Nanobody design against the restriction endonuclease BglII

The target, BglII (possibly a single domain of it): MIQWQYFPKSDAAPPIAADVIAAFESATSSIDSSRHTLGSNSVLAAITPQLQAAGFMVETGKKAADKISVPVLFGLNGQLEKSFDADAYHADSGLVLEVEAGRAVANNQFLKDLFQACMMHNVYYLAIAVRNDYRGSSDFDAVLRFFDTMYASNRLSLPLKGILVIGY

The starting nanobody, numbered sequentially like the target: EVQLVESGGGLVQAGGSLGLSCSASGLTVSTGRDGWYRQAPGKQREFVARINPGGNTIYADTVKGRFTISRDNAKNTVYLQMNSLKPEDTAVYYCSSWQETGEQYWGQGTLVTVSS

Computed backbone of the complex, before any changes:
């Protein structure tokens, strides 16, 4: 059961969001958190073919050449000075995808994902995928409540056009 | 007024084939992310297939190799060819279109019944 919510709720999700959602939907039988306890790398691997077909660059391993580095700072003569790694990146739309497993809420990993996405050059959308079921609780529901509060309070201005939350 | 109208549903025996079509009005399928979802009685709606504006296709793992999505831009119509049908494929099949505006439209559904 793949669930999703786009923020702010006053905007429709961009077309690239449909591609990310379909990648998760196509793999539901293998990644559904009510039936599976996959780590984040295994979830990413299951959806990688569909993400690549949609034009994403996707992390394929632990080596530097396998990681997706998104620029943050440019230094002398335009040389890259700082970057952050992303699980997947769609450069044409400026969407970064981060897949979290069982520690998305408990270790505030989704907040780290948000903070990093806000610093990435030409990144305008963040997609965060979290479990619907983790040890009898829903990280998806917890993340949704946080973003509901953040947007409703209207006291934090983000450089992002929107955030897509996916529950797998 | 936007409308998606499914047709082609019916009763078919296991192992058989059935073709669905989805005629669109008020929107253009060639620029949409068009697809099929299905809902069996007492179950949640599930993804079946999608075709993107560039023609790239995506299938649920449960239908890969048996179902084919296609599109006729001139007729503004999306098709789902279903082969090697199983009783588990019994559901109401919904056409959907995700437009570049971000809006997602749904048809009323067509019932497919696969008898054993």
């Amino acid at each position: 059961m793949i669930q999703w919510q786009y923020f702010p709720k006053s905007d429709a999700a961009p077309p690239i969001a449909a591609d990310v959602i379909a990648a998760f939907e196509s793999a539901t039988s293998s990644i559904d958190s009510s039936r599976h306890t996959l780590g984040s790398n295994s979830v990413l691997a299951a959806i990688t073919p569909q993400l690549q077909a949609a034009g994403f660059m996707v992390e394929t391993g632990k080596k530097a050449a396998d990681k997706i580095s998104v620029p943050v700072l440019f230094g002398l003569n335009g040389q890259l000075e700082k970057s952050f790694d992303a699980d997947a990146y769609h450069a044409d739309s400026g969407l970064v995808l981060e897949v979290e497993a069982g520690r998305a809420v408990a270790n505030n990993q989704f907040l780290k994902d948000l903070f990093q996405a806000c610093m990435m050059h030409n990144v305008y959308y963040l997609a965060i995928a979290v479990r619907n079921d983790y040890r009898g609780s829903s990280d998806f529901d917890a993340v949704l409540r946080f973003f509901d509060t953040m947007y409703a309070s209207n006291r934090l201005s983000l450089p992002l056009k929107g955030i897509l939350v996916i529950g797998y | 007024e936007v409308q998606l109208v499914e047709s082609g549903g019916g009763l078919v025996q296991a192992g058989g084939s059935l073709g669905l079509s989805c005629s669109a009005s008020g929107l253009t399928v060639s620029t949409g992310r068009d697809g099929w979802y299905r809902q069996a009685p007492g179950k949640q709606r599930e993804f079946v297939a999608r075709i993107n504006p560039g023609g790239n296709t995506i299938y649920a793992d449960t239908v890969k190799g048996r179902f084919t999505i296609s599109r006729d831009n001139a007729k503004n119509t999306v098709y789902l060819q279903m082969n090697s049908l199983k009783p588990e494929d019994t559901a109401v099949y919904y056409c959907s279109s995700w437009q570049e505006t971000g809006e997602q439209y749904w048809g009323q559904g067509t019932l497919v019944t696969v008898s054993s």

All structures and changes in binding described here are computed predictions, not measurements.

1. With R33H+I58L, the binder may well bind the target far less avidly. In the baseline, binder R33 in CDR1 forms a salt bridge with target D19 and a hydrogen bond to the backbone of P15, while binder I58 in CDR2 rests against target Q50. Histidine is shorter and mostly uncharged, and leucine branches differently from isoleucine. The variant cannot be placed reliably on the target, so its new contacts are unknown.

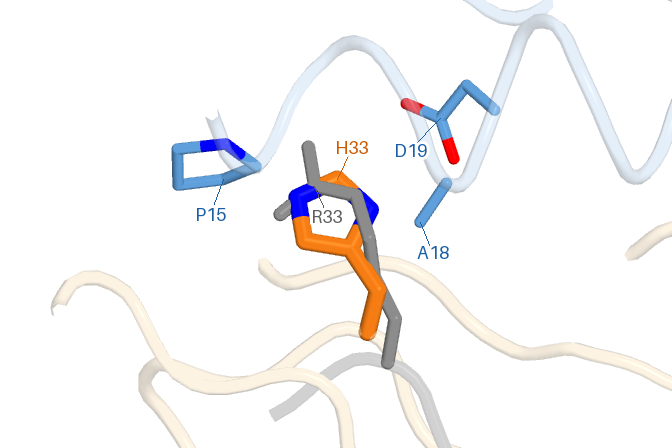
R33H near target P15, A18 and D19, with the old side chain gray, the new one orange and target residues blue. These views use one predicted model apiece and draw its polar contacts as dashes; only those that persist from model to model count as bonds in the text.

2. When it comes to R33Y+I58V, predicted binding gets much worse. Tyrosine cannot form the salt bridge to target D19, and valine offers target Q50 one carbon less than isoleucine does. No dependable complex emerges, and with both mutations made together, neither can be singled out.

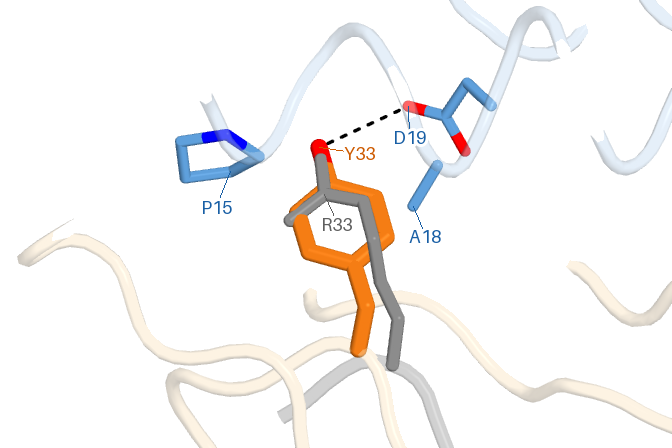
R33Y beside target P15, A18 and D19.

3. Once Y59R+G102L is made, the modelled interaction is severely undermined. Binder Y59 in CDR2 only grazes target S26, and G102 in CDR3 only brushes target A12 and A13. Such faint contacts do not explain the result, although glycine may permit a loop shape or close approach that leucine does not.

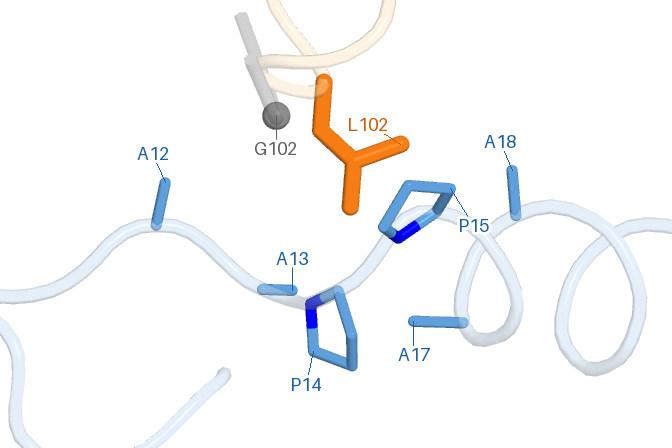
G102L near target A12, A13, P14, P15, A17 and A18.

4. With R50E+N52L, the binder is expected to hold the target far less tightly. Both CDR2 residues engage target D19 in the baseline: R50 through a salt bridge, while also hydrogen bonding to the backbone of target A18, and N52 through a hydrogen bond. Glutamate would set one negative charge against another, and a leucine side chain cannot hydrogen bond. Leaving D19 so poorly matched is a plausible cause.

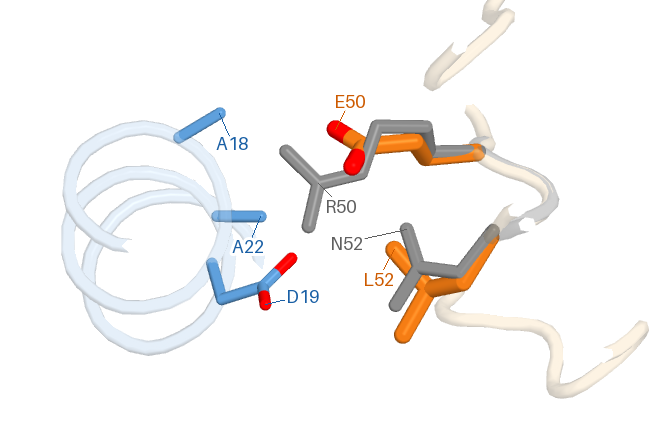
R50E+N52L overlaid on the earlier design's pose, with target A18, D19 and A22.

5. As for R33W+N52H, computed binding falls sharply. Again two binder partners of target D19 change at once, this time to rings. Tryptophan is bulky and uncharged, and histidine holds its polar atoms differently from asparagine. Crowding or misaligned hydrogen bonds could be responsible, but the placement is too uncertain to tell.

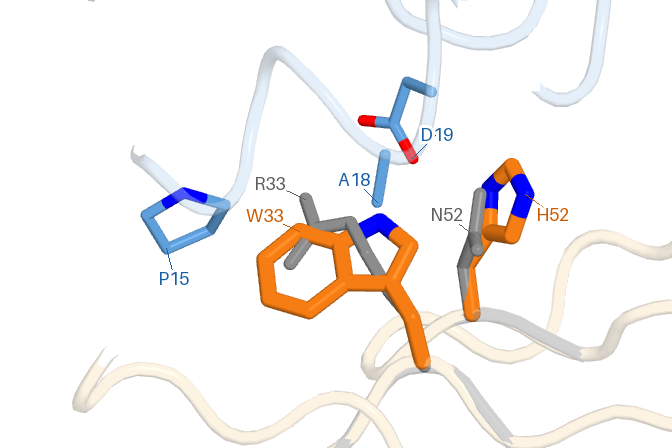
R33W+N52H superimposed on the earlier design's pose, with target P15, A18 and D19.

6. Once I58V+Q104K is in place, the predicted interaction is greatly weakened. Valine shortens the binder side chain that meets target Q50, and lysine adds a charge in CDR3 where Q104 merely skims target W4. I58V also appears in variant 2, which hints that this position needs reach, though it is not isolated in either case.

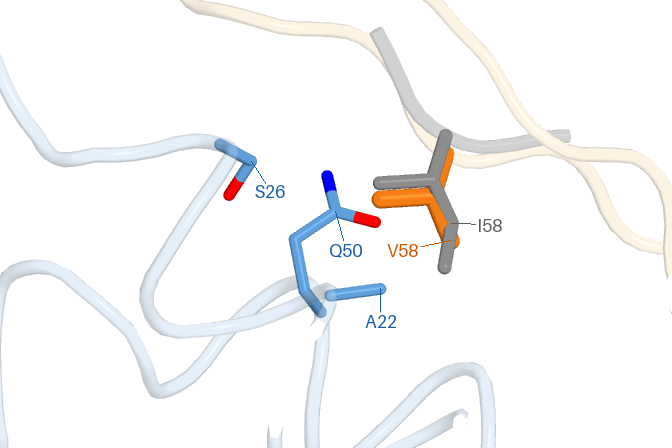
I58V near target A22, S26 and Q50.

7. With R50K+I58M, the binder may well bind the target more avidly. Binder K50 gives up arginine's hydrogen bond to the backbone of target A18, but still touches that residue, keeps the salt bridge to D19 and now meets A22. Binder M58 retains target Q50 and also reaches A22. Flexible, unbranched side chains seem to cover this small helix alanine well, though the gain belongs to the pair. Both mutations enter the baseline.

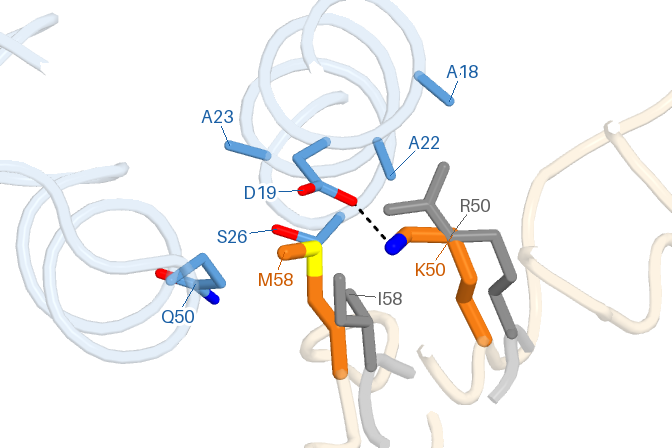
R50K+I58M with target A18, D19, A22, A23, S26 and Q50.

8. When it comes to R33L+G102S, modelled binding gets far worse than in the new baseline. Leucine offers a nonpolar surface to target P15 but no polar group for D19, while serine adds a side chain where binder G102 lies near target A12 and A13. Either could matter, and no trustworthy arrangement is found to separate them.

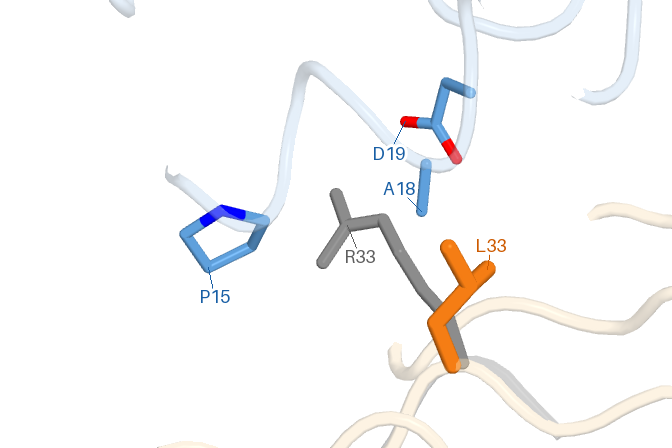
R33L laid onto the earlier design's pose, with target P15, A18 and D19.

9. Once W98I+G102E is made, the computed interaction is badly undermined. Binder W98 in CDR3 spreads its rings over target W4, A18 and I21, a hydrophobic patch that the smaller isoleucine probably cannot cover. Glutamate also brings a charge close to the nonpolar target A12 and A13, so the loss cannot be assigned to W98I alone.

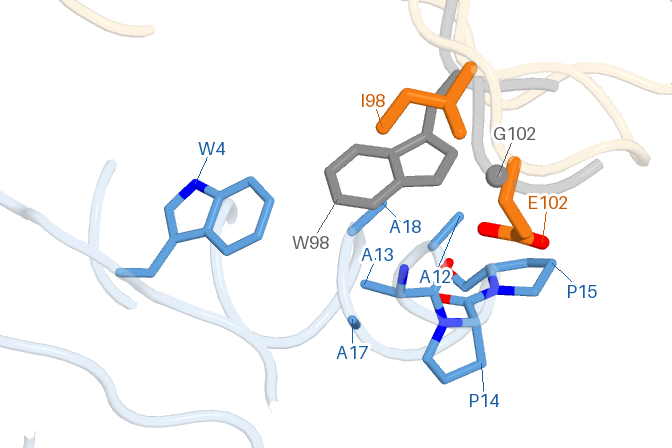
W98I+G102E overlaid on the earlier design's pose, with target W4, A12, A13, P14, P15, A17 and A18.

10. With R33K+N52Y, the binder is predicted to bind far less avidly. Lysine preserves the charge facing target D19, though not arginine's flat hydrogen-bonding group, and tyrosine is much larger than the asparagine that bonds to D19. Keeping a positive charge at binder position 33 is evidently not enough in this combination.

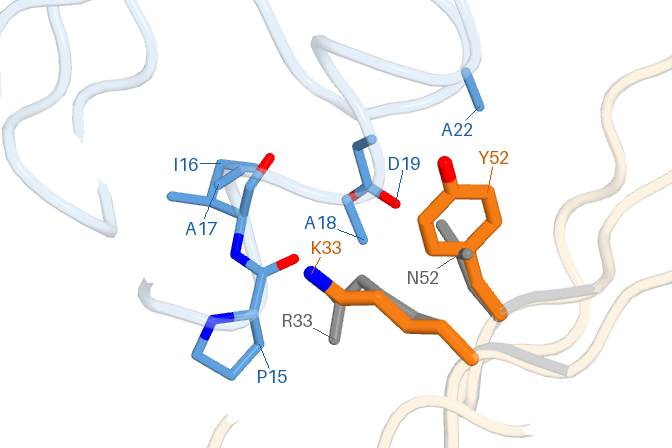
R33K+N52Y set on the earlier design's pose, with target P15, I16, A17, A18, D19 and A22.

11. As for R33Y+E100Y, expected binding drops steeply. Binder position 33 loses its means of forming a salt bridge with target D19, and a large ring replaces CDR3 residue E100, which lightly touches target P15. Two rings near the same proline might compete for space, but no reliable structure is available to confirm this.

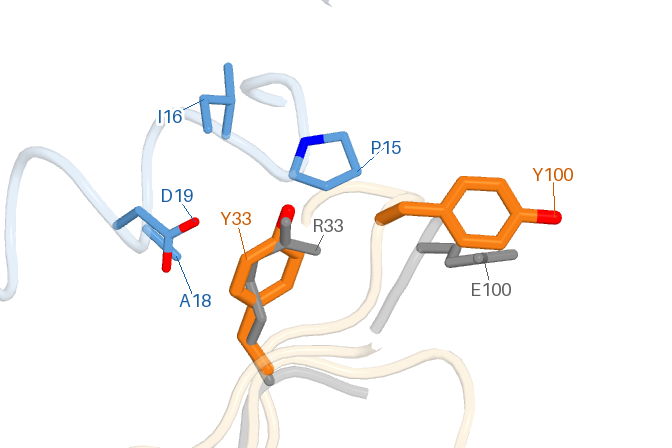
R33Y+E100Y near target P15, I16, A18 and D19.

12. Once R33N+N56R is introduced, the modelled interaction is greatly weakened. Asparagine may be too short to span target P15 and D19 as binder R33 does. In CDR2, N56 hydrogen bonds to the backbone of target A53, and a long arginine may not reproduce that close geometry.

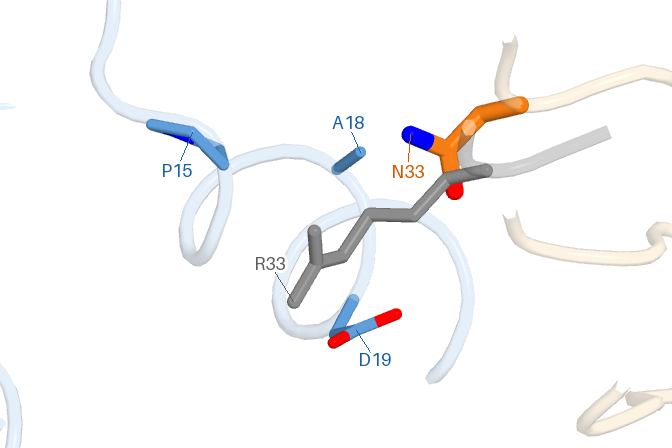
R33N beside target P15, A18 and D19.

13. With Y59R+G102T, the binder may well bind much more weakly. Binder Y59 makes only glancing contact with target S26 and Q50, as G102 does with target A12 and A13. The contacts leave the loss unexplained. As in variant 3, arginine at 59 and the removal of glycine at 102 remain confounded.

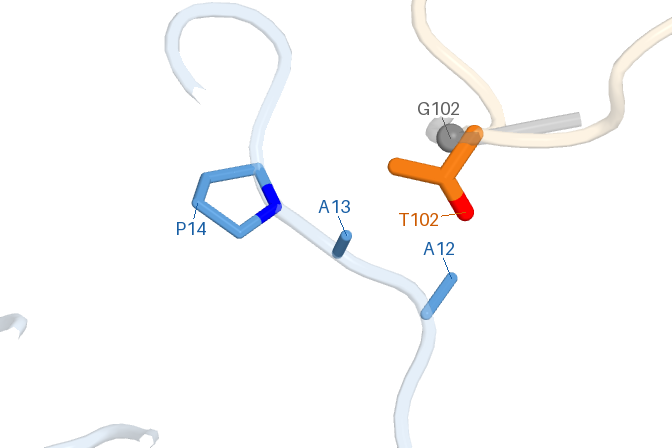
G102T near target A12, A13 and P14.

14. When it comes to R33D+N52R, predicted binding gets far worse. Aspartate turns the attraction between binder position 33 and target D19 into a likely repulsion. Arginine at 52 could in principle pair with D19, but it is much longer than the asparagine it replaces, and moving the positive charge there does not yield a credible complex.

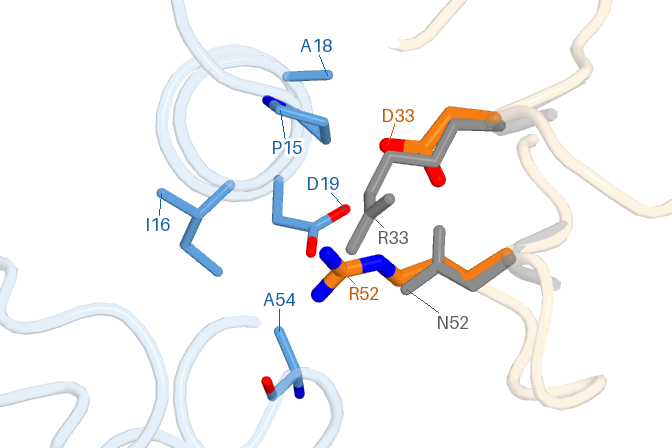
R33D+N52R superimposed on the earlier design's pose, with target P15, I16, A18, D19 and A54.

15. Once M58R+E100Y is made, the computed interaction is severely undermined. Binder M58 lies against target A22 and Q50, where arginine would supply length but also a charge poorly suited to an alanine surface. E100Y, near target P15, recurs from variant 11 and is an equally possible cause.

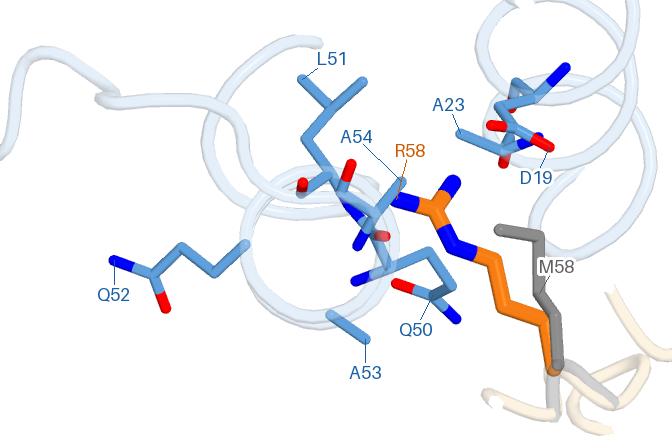
M58R near target D19, A23, Q50, L51, Q52, A53 and A54.

16. With R33Y+K50Y, the binder is predicted to bind the target more avidly, and both mutations join the baseline. The salt bridges to target D19 disappear, as does the hydrogen bond to the P15 backbone. Instead, binder Y33 lies over target P15, A18 and D19, while Y50 covers A18, D19 and A22 and hydrogen bonds to both the side chain and backbone of D19. Elsewhere, binder D61 trades its backbone hydrogen bond with target S26 for a bond to S29, and binder F47 loses contact with target A22. The rings probably suit the exposed alanines and proline while keeping D19 satisfied. Since R33Y also occurs in variants 2 and 11, its value appears to depend on the accompanying mutation.

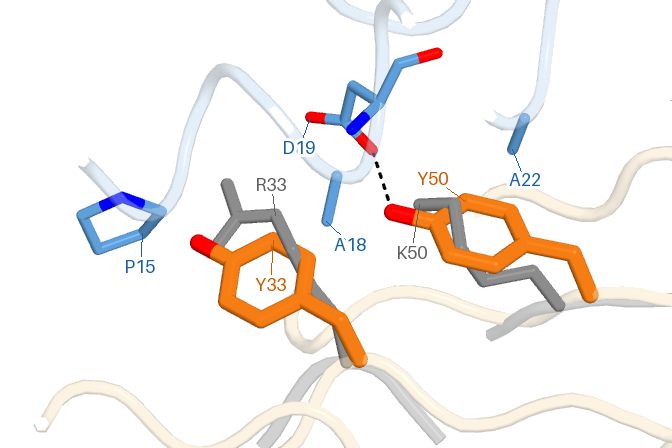
R33Y+K50Y with target P15, A18, D19 and A22.

17. As for N52H+M58I, modelled binding falls far below the new baseline. Histidine replaces the binder asparagine that hydrogen bonds to target D19. Isoleucine restores the starting residue where methionine now spans target A22, A23 and Q50. The starting design accommodates I58, which casts some suspicion on N52H, but the surroundings have since changed.

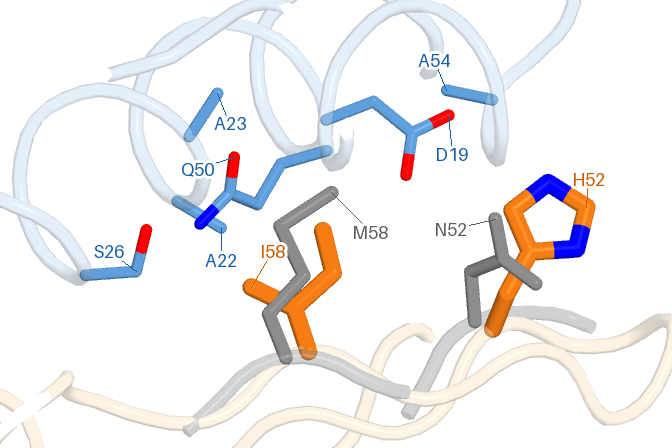
N52H+M58I near target D19, A22, A23, S26, Q50 and A54.

18. Once Y50P+G102Y is made, the expected interaction is greatly weakened. Proline has neither the broad ring that covers target A18 and A22 nor the hydroxyl that can bond to D19, and it may distort the binder's backbone. Tyrosine at 102 meanwhile adds considerable bulk near target A12 and A13.

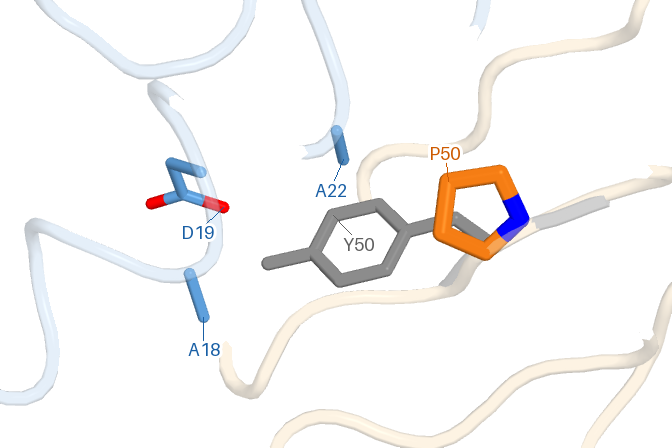
Y50P laid onto the earlier design's pose, with target A18, D19 and A22.

The best design is variant 16, which differs from the start by R33Y+R50Y+I58M. It is predicted to bind far better than the starting nanobody, with moderate confidence in the modelled interface.

Its sequence: EVQLVESGGGLVQAGGSLGLSCSASGLTVSTGYDGWYRQAPGKQREFVAYINPGGNTMYADTVKGRFTISRDNAKNTVYLQMNSLKPEDTAVYYCSSWQETGEQYWGQGTLVTVSS

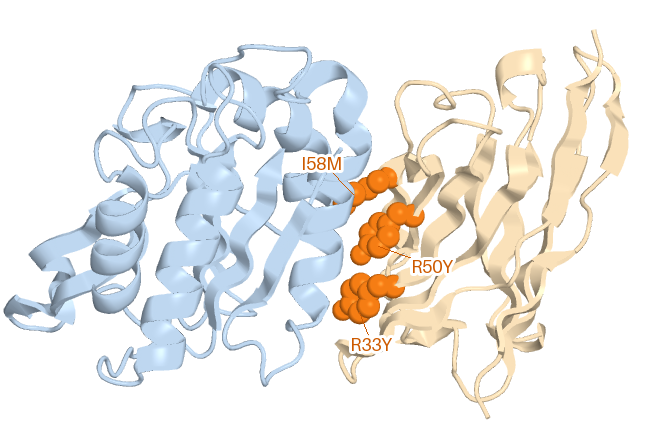
The whole final complex, with the target pale blue, the binder pale orange and side chains that differ from the start as orange spheres.

The predictions favor a binder that covers the alanine-rich helical surface around target A18 and A22 while supplying hydrogen bonds to D19. Tyrosines at binder positions 33 and 50, taken together, do this better than the positively charged residues they replace. The small polar N52 also bonds to D19, the flexible M58 reaches target A22, A23 and Q50, and the large aromatic W98 covers target W4, A13, A17, A18 and I21.

Around this core, binder N56 bonds to the backbone of target A53. Framework residues take part too, though none is varied: Y37 hydrogen bonds to target E25, F47 lies against E25 and S26, D61 bonds to S29 and S30, and Q44 touches M1.

The predictions disfavor acidic residues facing target D19, proline at binder position 50, valine or arginine at 58, a smaller side chain at 98, and the tested replacements of N52, N56, Y59, E100 and G102. Every such warning comes from paired mutations without a reliable modelled complex, so each applies more firmly to the combination than to either mutation alone.